Scientist: The target is a response regulator from Dyella: MKTVLLVDDNRDVLEVTAFMLEDAGYEVVAAHSSEQALQVASVRPDIGVVVTDLNLKQGMSGIEMGKAMHDEGLKCPMIVMSGDCEPPWEELQSWMRYLPKPFDRKTLLAAITEHA

The starting nanobody, numbered sequentially along its chain, is: DVQLVESGGGLVQAGGSLRLSCAASGFTFSRFPMYWGRQAPGKGREWVSGITPLGDLIAYASSVKGRFTISRDNAKNTLYLQMNNLKPEDTALYYCAKGSSDDGKSGFGMENLYWGQGTQVTVSS

Predicted structure:
């Protein structure tokens, strides 16, 4: 597991989270929308984990996006980042885990390592 | 029957160039994303590059970006990989791959790809 697809419509969060992952040795493919994420996944079959915000302002939610990717054959674990609101637990798939915001570098990396 | 036949591999000195070809048959080539992967001795297979059916989106592994160029000719059912400034680390068996989905499932996940038999590239110091 070396390549992370990181999806967040907040540019600042995307940049900070990408730096944490890159500093830990992951190759990061960043996307700012569900549409962009699906496009890059179609040419990057090496993605080994998806880390996404639950609430993406444009298009599908992070959970909806993850289900679409899985239906298209991307069989990898997924980390869904969520703020203080309760996530829709009934929509959570078996390959998905929540990561509460705010989080630090150690917590993010542990979630990826333990889930993968 | 789906067939992917890679060619163009060989022995080349560091800094040199090779162009790999992948002749495809048994499916509608223009409807599928295509990929190159490689496997170095004693290592797992790794993705190198991918291209959408129409060539409008292209991606590269960071280790080859700027040196390798993927392209396709849908009229000839052929996928290409132009490899420039080759390094000893590029020594590997290079594979062409096709997405396995016929219902819009395409290109996701290494396990869902149909792989060719490969062509050997050896880069000497």
């Amino acid at each position: 597991m070396k390549t992370v697809l990181l999806v967040d419509d907040n540019r600042d969060v995307l940049e900070v989270t990408a730096f944490m992952l890159e500093d830990a040795g992951y190759e990061v493919v960043a996307a700012h929308s569900s549409e962009q994420a699906l496009q890059v996944a179609s040419v990057r079959p090496d993605i080994g984990v998806v880390v996404t915000d639950l609430n993406l302002k444009q298009g599908m939610s992070g959970i909806e996006m993850g289900k679409a990717m899985h239906d298209e054959g991307l069989k990898c674990p997924m980390i869904v980042m969520s703020g203080d609101c309760e996530p829709p637990w009934e929509e959570l798939q078996s390959w998905m885990r929540y990561l509460p915001k705010p989080f630090d570098r150690k917590t993010l990396l542990a979630a990826i390592t333990e889930h993968a | 029957d789906v067939q992917l036949v890679e060619s163009g591999g060989g022995l080349v000195q560091a800094g040199g160039s090779l162009r790999l070809s992948c002749a495809a048959s048994g499916f509608t080539f223009s409807r599928f994303p295509m990929y190159w992967g490689r496997q170095a001795p004693g290592k797992g297979r790794e993705w190198v590059s991918g291209i959408t059916p129409l060539g409008d989106l292209i991606a590269y592994a960071s280790s080859v970006k700027g040196r390798f160029t993927i392209s396709r000719d849908n009229a000839k059912n052929t996928l290409y990989l132009q490899m420039n400034n080759l390094k000893p680390e590029d020594t590997a068996l290079y594979y062409c791959a096709k997405g396995s989905s016929d219902d819009g499932k395409s290109g996701f996940g290494m396990e869902n790809l149909y792989w060719g038999q490969g062509t050997q590239v050896t880069v000497s110091s």

Colleague: Every structure and outcome here is a model's prediction rather than a measurement.

Scientist: The first mutant has G109V and M110R, in the binder's CDR3. Gly109 grazes target Pro45, Gly73 and Leu74, while Met110 rests on Pro45 and shares a backbone hydrogen bond with it. Is complex formation favoured or disfavoured?

Colleague: Strongly disfavoured, in the prediction. No reliable bound arrangement emerges. Valine may crowd a tight turn, or arginine may suit the nonpolar proline poorly.

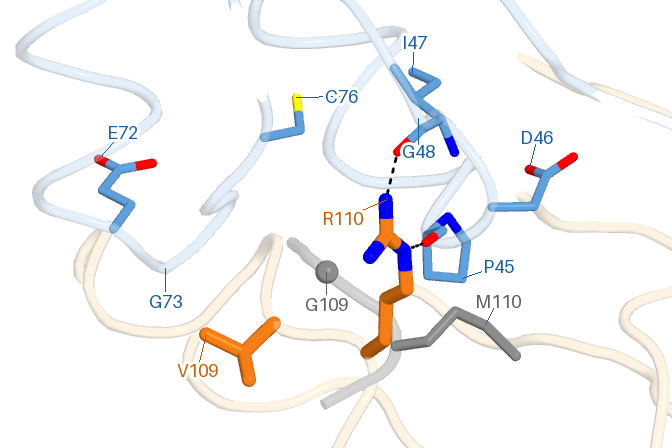
G109V and M110R are shown with old side chains gray, new ones orange and target residues, including Pro45 and Gly73, blue. Throughout, dashed lines are the polar contacts of just the one model drawn; only those that persist from model to model count as bonds in the text.

Scientist: Next come I51A and G109D. The binder's Ile51, in CDR2, only brushes target Val43, as Gly109 does Pro45. Hypothetically, would these make binding worse or better?

Colleague: Far worse, as modelled, with no dependable pose. Aspartate might bury a charge, while alanine might loosen the nanobody's core.

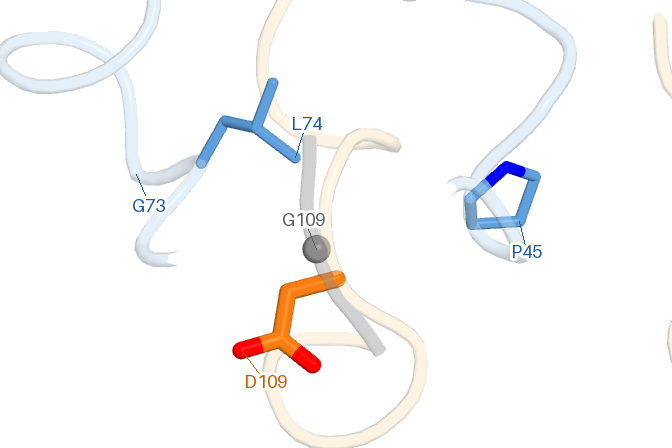
G109D is shown with target Pro45, Gly73 and Leu74.

Scientist: Now K105N joins G109I. The binder's Lys105, also in CDR3, lies against target Glu72. Is this mutant a stronger binder?

Colleague: No, it is predicted to be much weaker, and its placement is uncertain. Losing a positive charge near Glu72 could matter, though replacing Gly109 is the common thread so far.

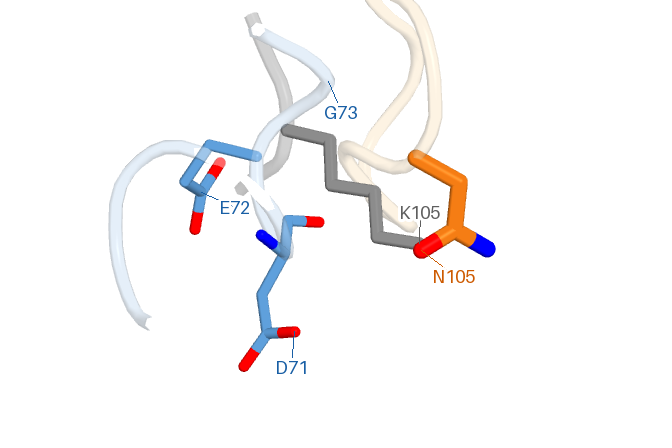
K105N is overlaid on the reference pose beside target Asp71, Glu72 and Gly73.

Scientist: G50Y and G109W replace two binder glycines with aromatics. Gly50, in CDR2, grazes target Val43. Explain briefly how the pair changes binding.

Colleague: It severely erodes predicted binding, leaving no credible pose. Either ring could be too large where the chains approach closely. The starting design remains the reference.

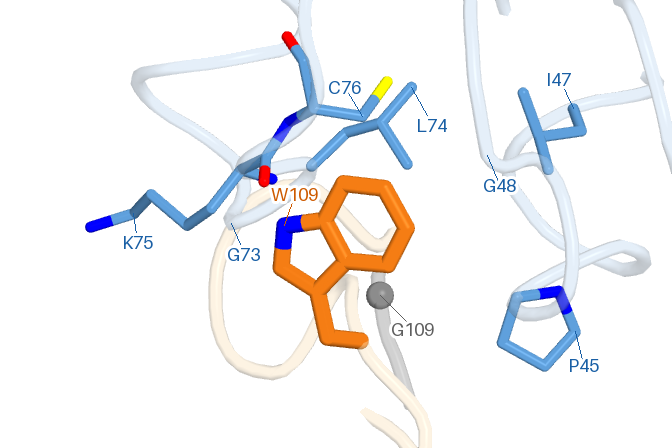
G109W is overlaid on the reference pose near target Pro45, Gly73 and Leu74.

Scientist: T52S removes a methyl group from the binder's Thr52, which sits in CDR2 against target Val43. Does that favour or disfavour complex formation?

Colleague: It favours it, by prediction, and this mutant becomes the reference. Ser52 hardly reaches Val43, so the contacts don't explain the gain.

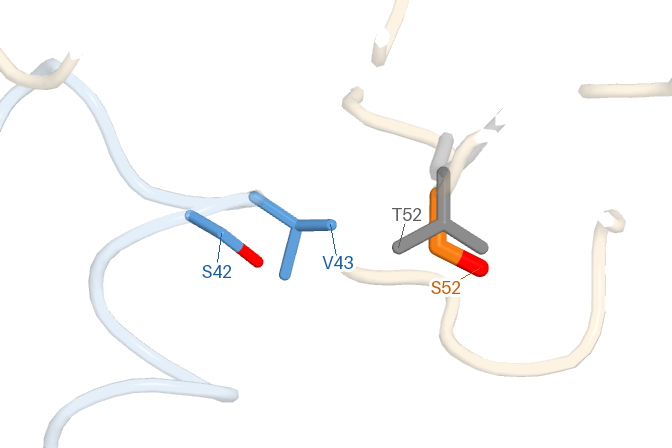
T52S is shown with target Ser42 and Val43.

Scientist: Then P33Y and F108Y. The binder's Pro33, in CDR1, skims target Ser42. Its Phe108, in CDR3, nestles among target Leu38, Ala41, Ser42, Met69, Glu72 and Leu74, with a backbone hydrogen bond to Glu72. Would binding be worse or better?

Colleague: Better, as computed, and both edits are kept. Tyr33 lies against Ser42 and Val43. Tyr108 retains most of the packing and hydrogen-bonds to Leu38's backbone, though the Glu72 bond is absent here. Either the broader CDR1 contact or the added hydroxyl at 108 could be responsible.

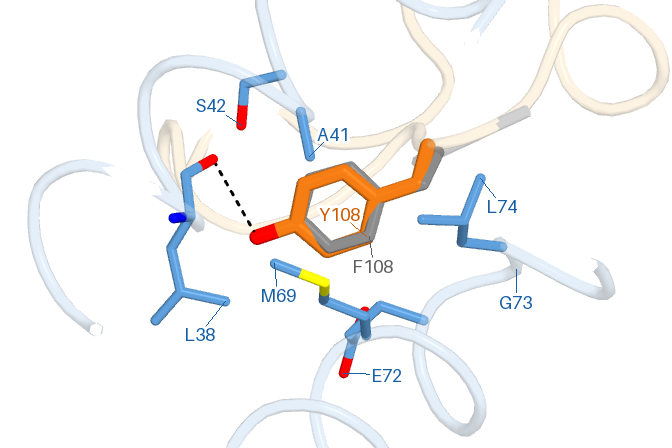
F108Y is shown among target Leu38, Ala41, Ser42, Met69, Glu72 and Leu74.

Scientist: G99N and G107L are both in CDR3. Gly99 has no consistent target contact, and Gly107 just reaches target Glu72. Is this a stronger binder?

Colleague: Yes, it is predicted to be stronger, and it becomes the reference. Leu107 leans on Glu72, while Asn99 still lacks a steady contact. The binder's Ser106 gains a hydrogen bond to target Ser42, and its Asn112 loses one to target Gly73's backbone. Leucine may cover the glutamate's nonpolar stem, or either edit may reshape the loop.

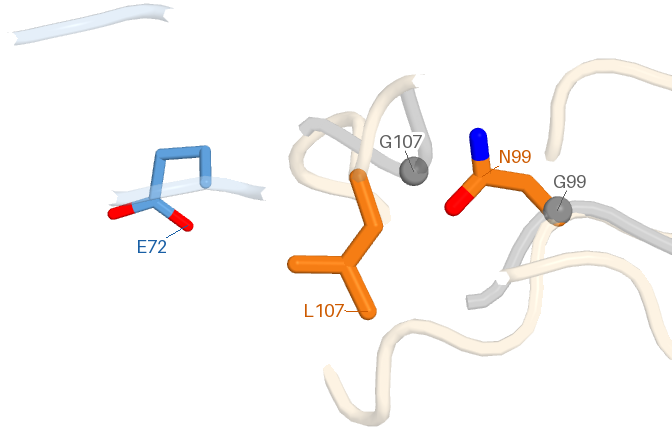
G107L and G99N are shown with target Glu72.

Scientist: Take L57V and N112L. The binder's Leu57, in CDR2, spans target Gln39 and Val43, and Asn112, in CDR3, now only brushes target Glu72 and Gly73. How does binding change?

Colleague: Predicted binding erodes sharply. Val57 keeps Val43 but loses Gln39, Leu112 settles against Gly73, and the binder's Ser106 stops packing against target Ser42. Valine may be too short, although the other edit could share the blame.

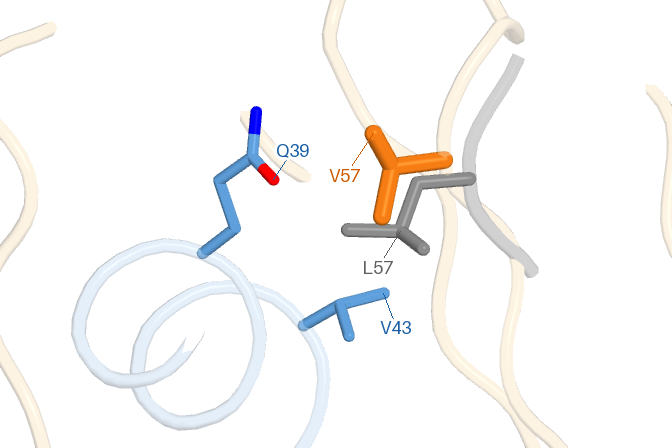
L57V is shown with target Gln39 and Val43.

Scientist: Y108I comes alone. In the current reference, the binder's Tyr108 contacts target Ala41, Ser42, Met69, Glu72 and Leu74, and has the backbone bond to Glu72. Is complex formation favoured or disfavoured?

Colleague: Disfavoured, in the model. Ile108 adds a backbone bond to Leu74, and the binder's Asn112 regains its bond to target Gly73, but positions 106 and 108 both lose their packing against Ser42. A broad ring probably fills this patch better, and the extra hydrogen bonds don't compensate.

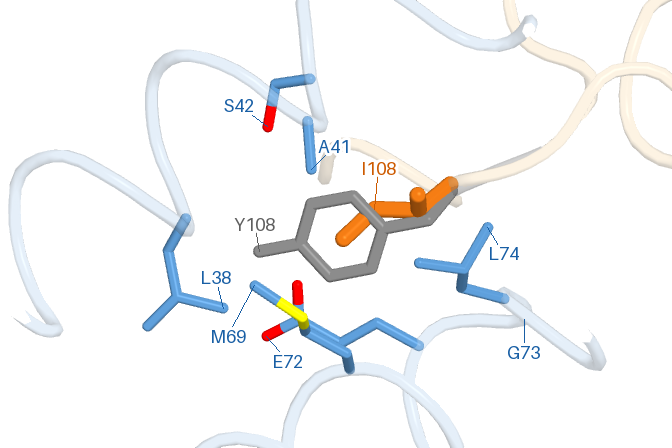
Y108I is shown among target Ala41, Ser42, Met69, Glu72 and Leu74.

Scientist: Next are Y35M and I58L. The binder's Tyr35, in CDR1, hydrogen-bonds to target Ser42's backbone and rests on Val43 and Pro45. Ile58, in CDR2, grazes Val43. Hypothetically, worse or better?

Colleague: Worse, by prediction. Met35 keeps the packing but loses the hydrogen bond, and Leu58 has no lasting contact. The missing tyrosine hydroxyl is a plausible cause, though the edits aren't separated.

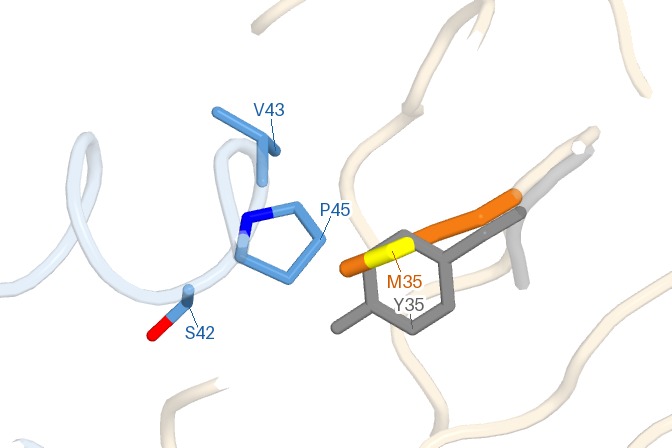
Y35M is shown with target Ser42, Val43 and Pro45.

Scientist: G50Y now accompanies L107R. The binder's Gly50 skims target Val43, and its Leu107 lies on target Glu72. Is this mutant a stronger binder?

Colleague: No, it is computed to be far weaker, without a trustworthy pose. Arginine might seem a natural partner for glutamate, but any attraction could be overwhelmed by crowding at position 50.

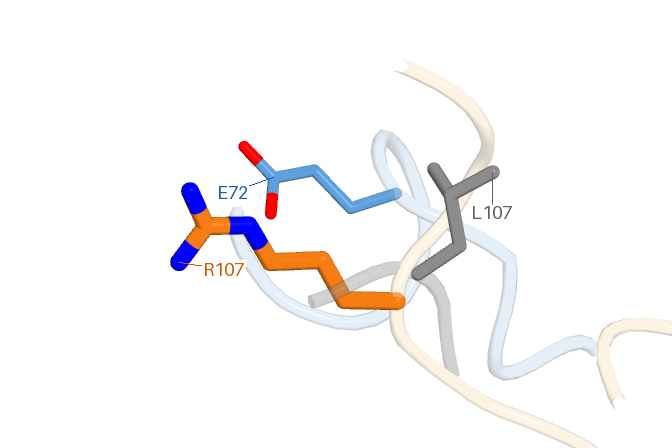
L107R is shown with target Glu72.

Scientist: G50I with L107R changes the same two binder residues, beside target Val43 and Glu72. Explain briefly what that does to binding.

Colleague: It greatly erodes modelled binding, and again no pose is convincing. Bulk at 50 may be the trouble, whether aromatic or branched, but the shared arginine is also a suspect.

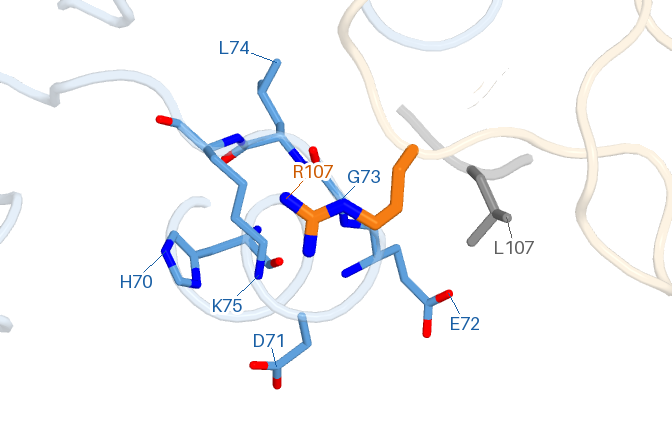
L107R is overlaid on the reference pose near target Asp71, Glu72 and Gly73.

Scientist: Consider Y35R and I51V. The binder's Tyr35 bonds to target Ser42 and covers Val43 and Pro45, while its Ile51 brushes Val43. Do these favour or disfavour the complex?

Colleague: They heavily disfavour it, in the prediction. Arg35 keeps the hydrogen bond and Pro45 but loses Val43, which Val51 still only grazes. The binder's Ser106 lets go of Ser42, although its Leu107 and Asn112 gain bonds to the backbones of target Glu72 and Gly73. Together with the methionine mutant, this suggests that position 35 needs both ring packing and a hydrogen bond.

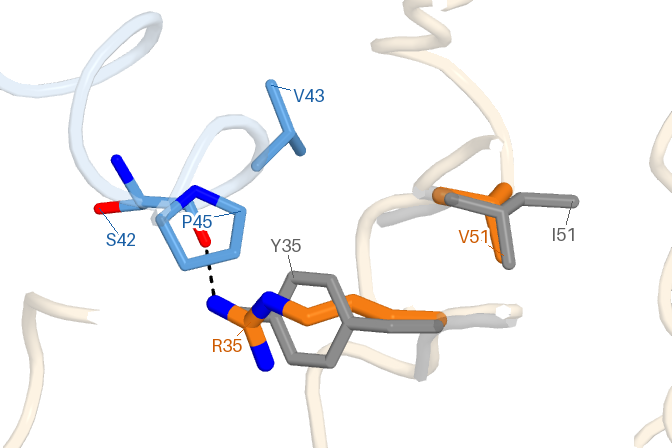
Y35R and I51V are shown with target Ser42, Val43 and Pro45.

Scientist: Now L57V is paired with G109S. The binder's Leu57 touches target Gln39 and Val43, and its Gly109 skims target Pro45, Gly73 and Leu74. Would binding be worse or better?

Colleague: Much worse, as computed. Val57 again loses Gln39, Ser109 brushes only Pro45, and the binder's Tyr108 loses its backbone bond to target Glu72. Even a small side chain at 109 may distort the loop, though shortening residue 57 could also account for the drop.

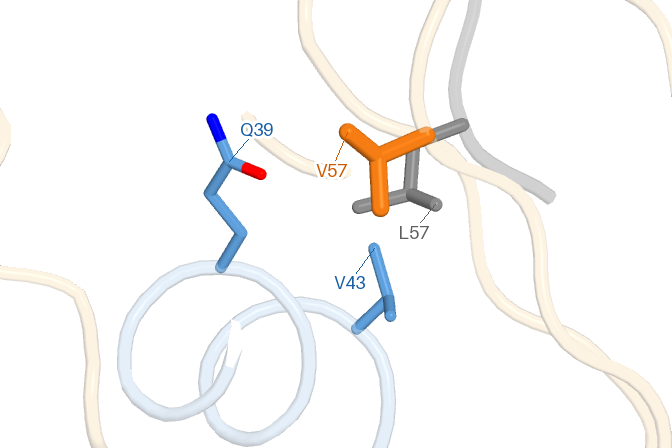
L57V is shown beside target Gln39 and Val43.

Scientist: What about G50Y alone, where the binder's glycine just reaches target Val43? Is that a stronger binder?

Colleague: No, it is predicted to be far weaker, with no reliable pose. This edit suffices by itself, probably through crowding, so the earlier mutants containing it say little about their partner edits.

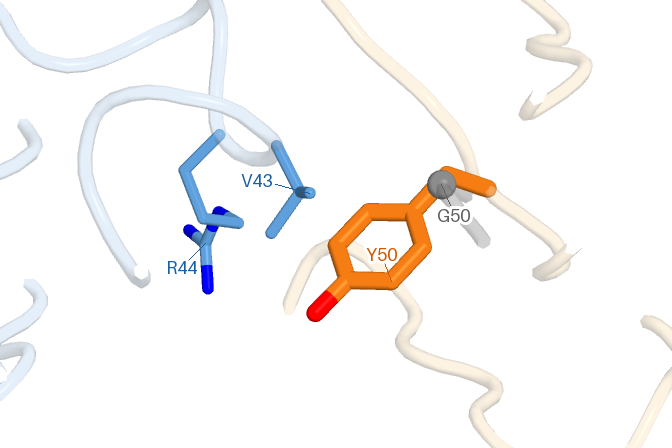
G50Y is shown with target Val43 and Arg44.

Scientist: Which design comes out best overall?

Colleague: The reference carrying P33Y, T52S, G99N, G107L and F108Y, which has a confidently modelled interface and is predicted to bind far better than the start: DVQLVESGGGLVQAGGSLRLSCAASGFTFSRFYMYWGRQAPGKGREWVSGISPLGDLIAYASSVKGRFTISRDNAKNTLYLQMNNLKPEDTALYYCAKNSSDDGKSLYGMENLYWGQGTQVTVSS

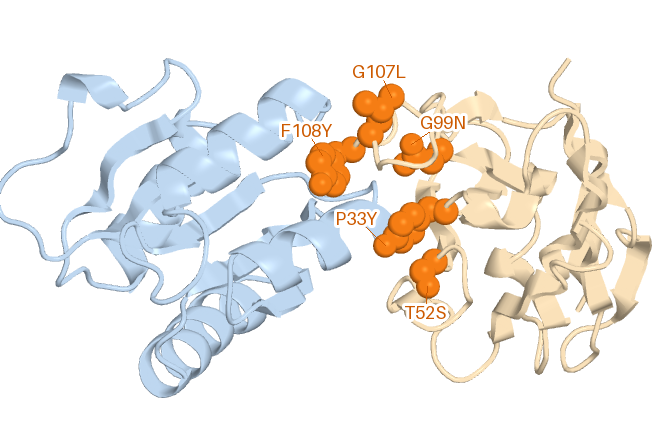
The final complex is shown with the target pale blue, the binder pale orange and side chains that differ from the start as orange spheres.

Scientist: What does this target want from a binder?

Colleague: The predictions favour close, largely nonpolar coverage of target Ser42 through Pro45. The binder supplies it with Tyr33, Tyr35, framework Trp47, Leu57, Ala59, Met110 and Leu113, supported by hydrogen bonds from Tyr35, Ser106 and Met110's backbone. They also favour an aromatic ring at binder position 108, against target Ala41, Met69 and Leu74, and serine over threonine at 52. The binder's Leu107 covers target Glu72, though its benefit, like Tyr33's, appears only within a pair of edits.

The clearest things to avoid in the binder are bulk at 50 and trading the ring at 108 for isoleucine. Paired edits also argue, less directly, against replacing Gly109, shortening Leu57, or giving up either the packing or the hydrogen bond of Tyr35.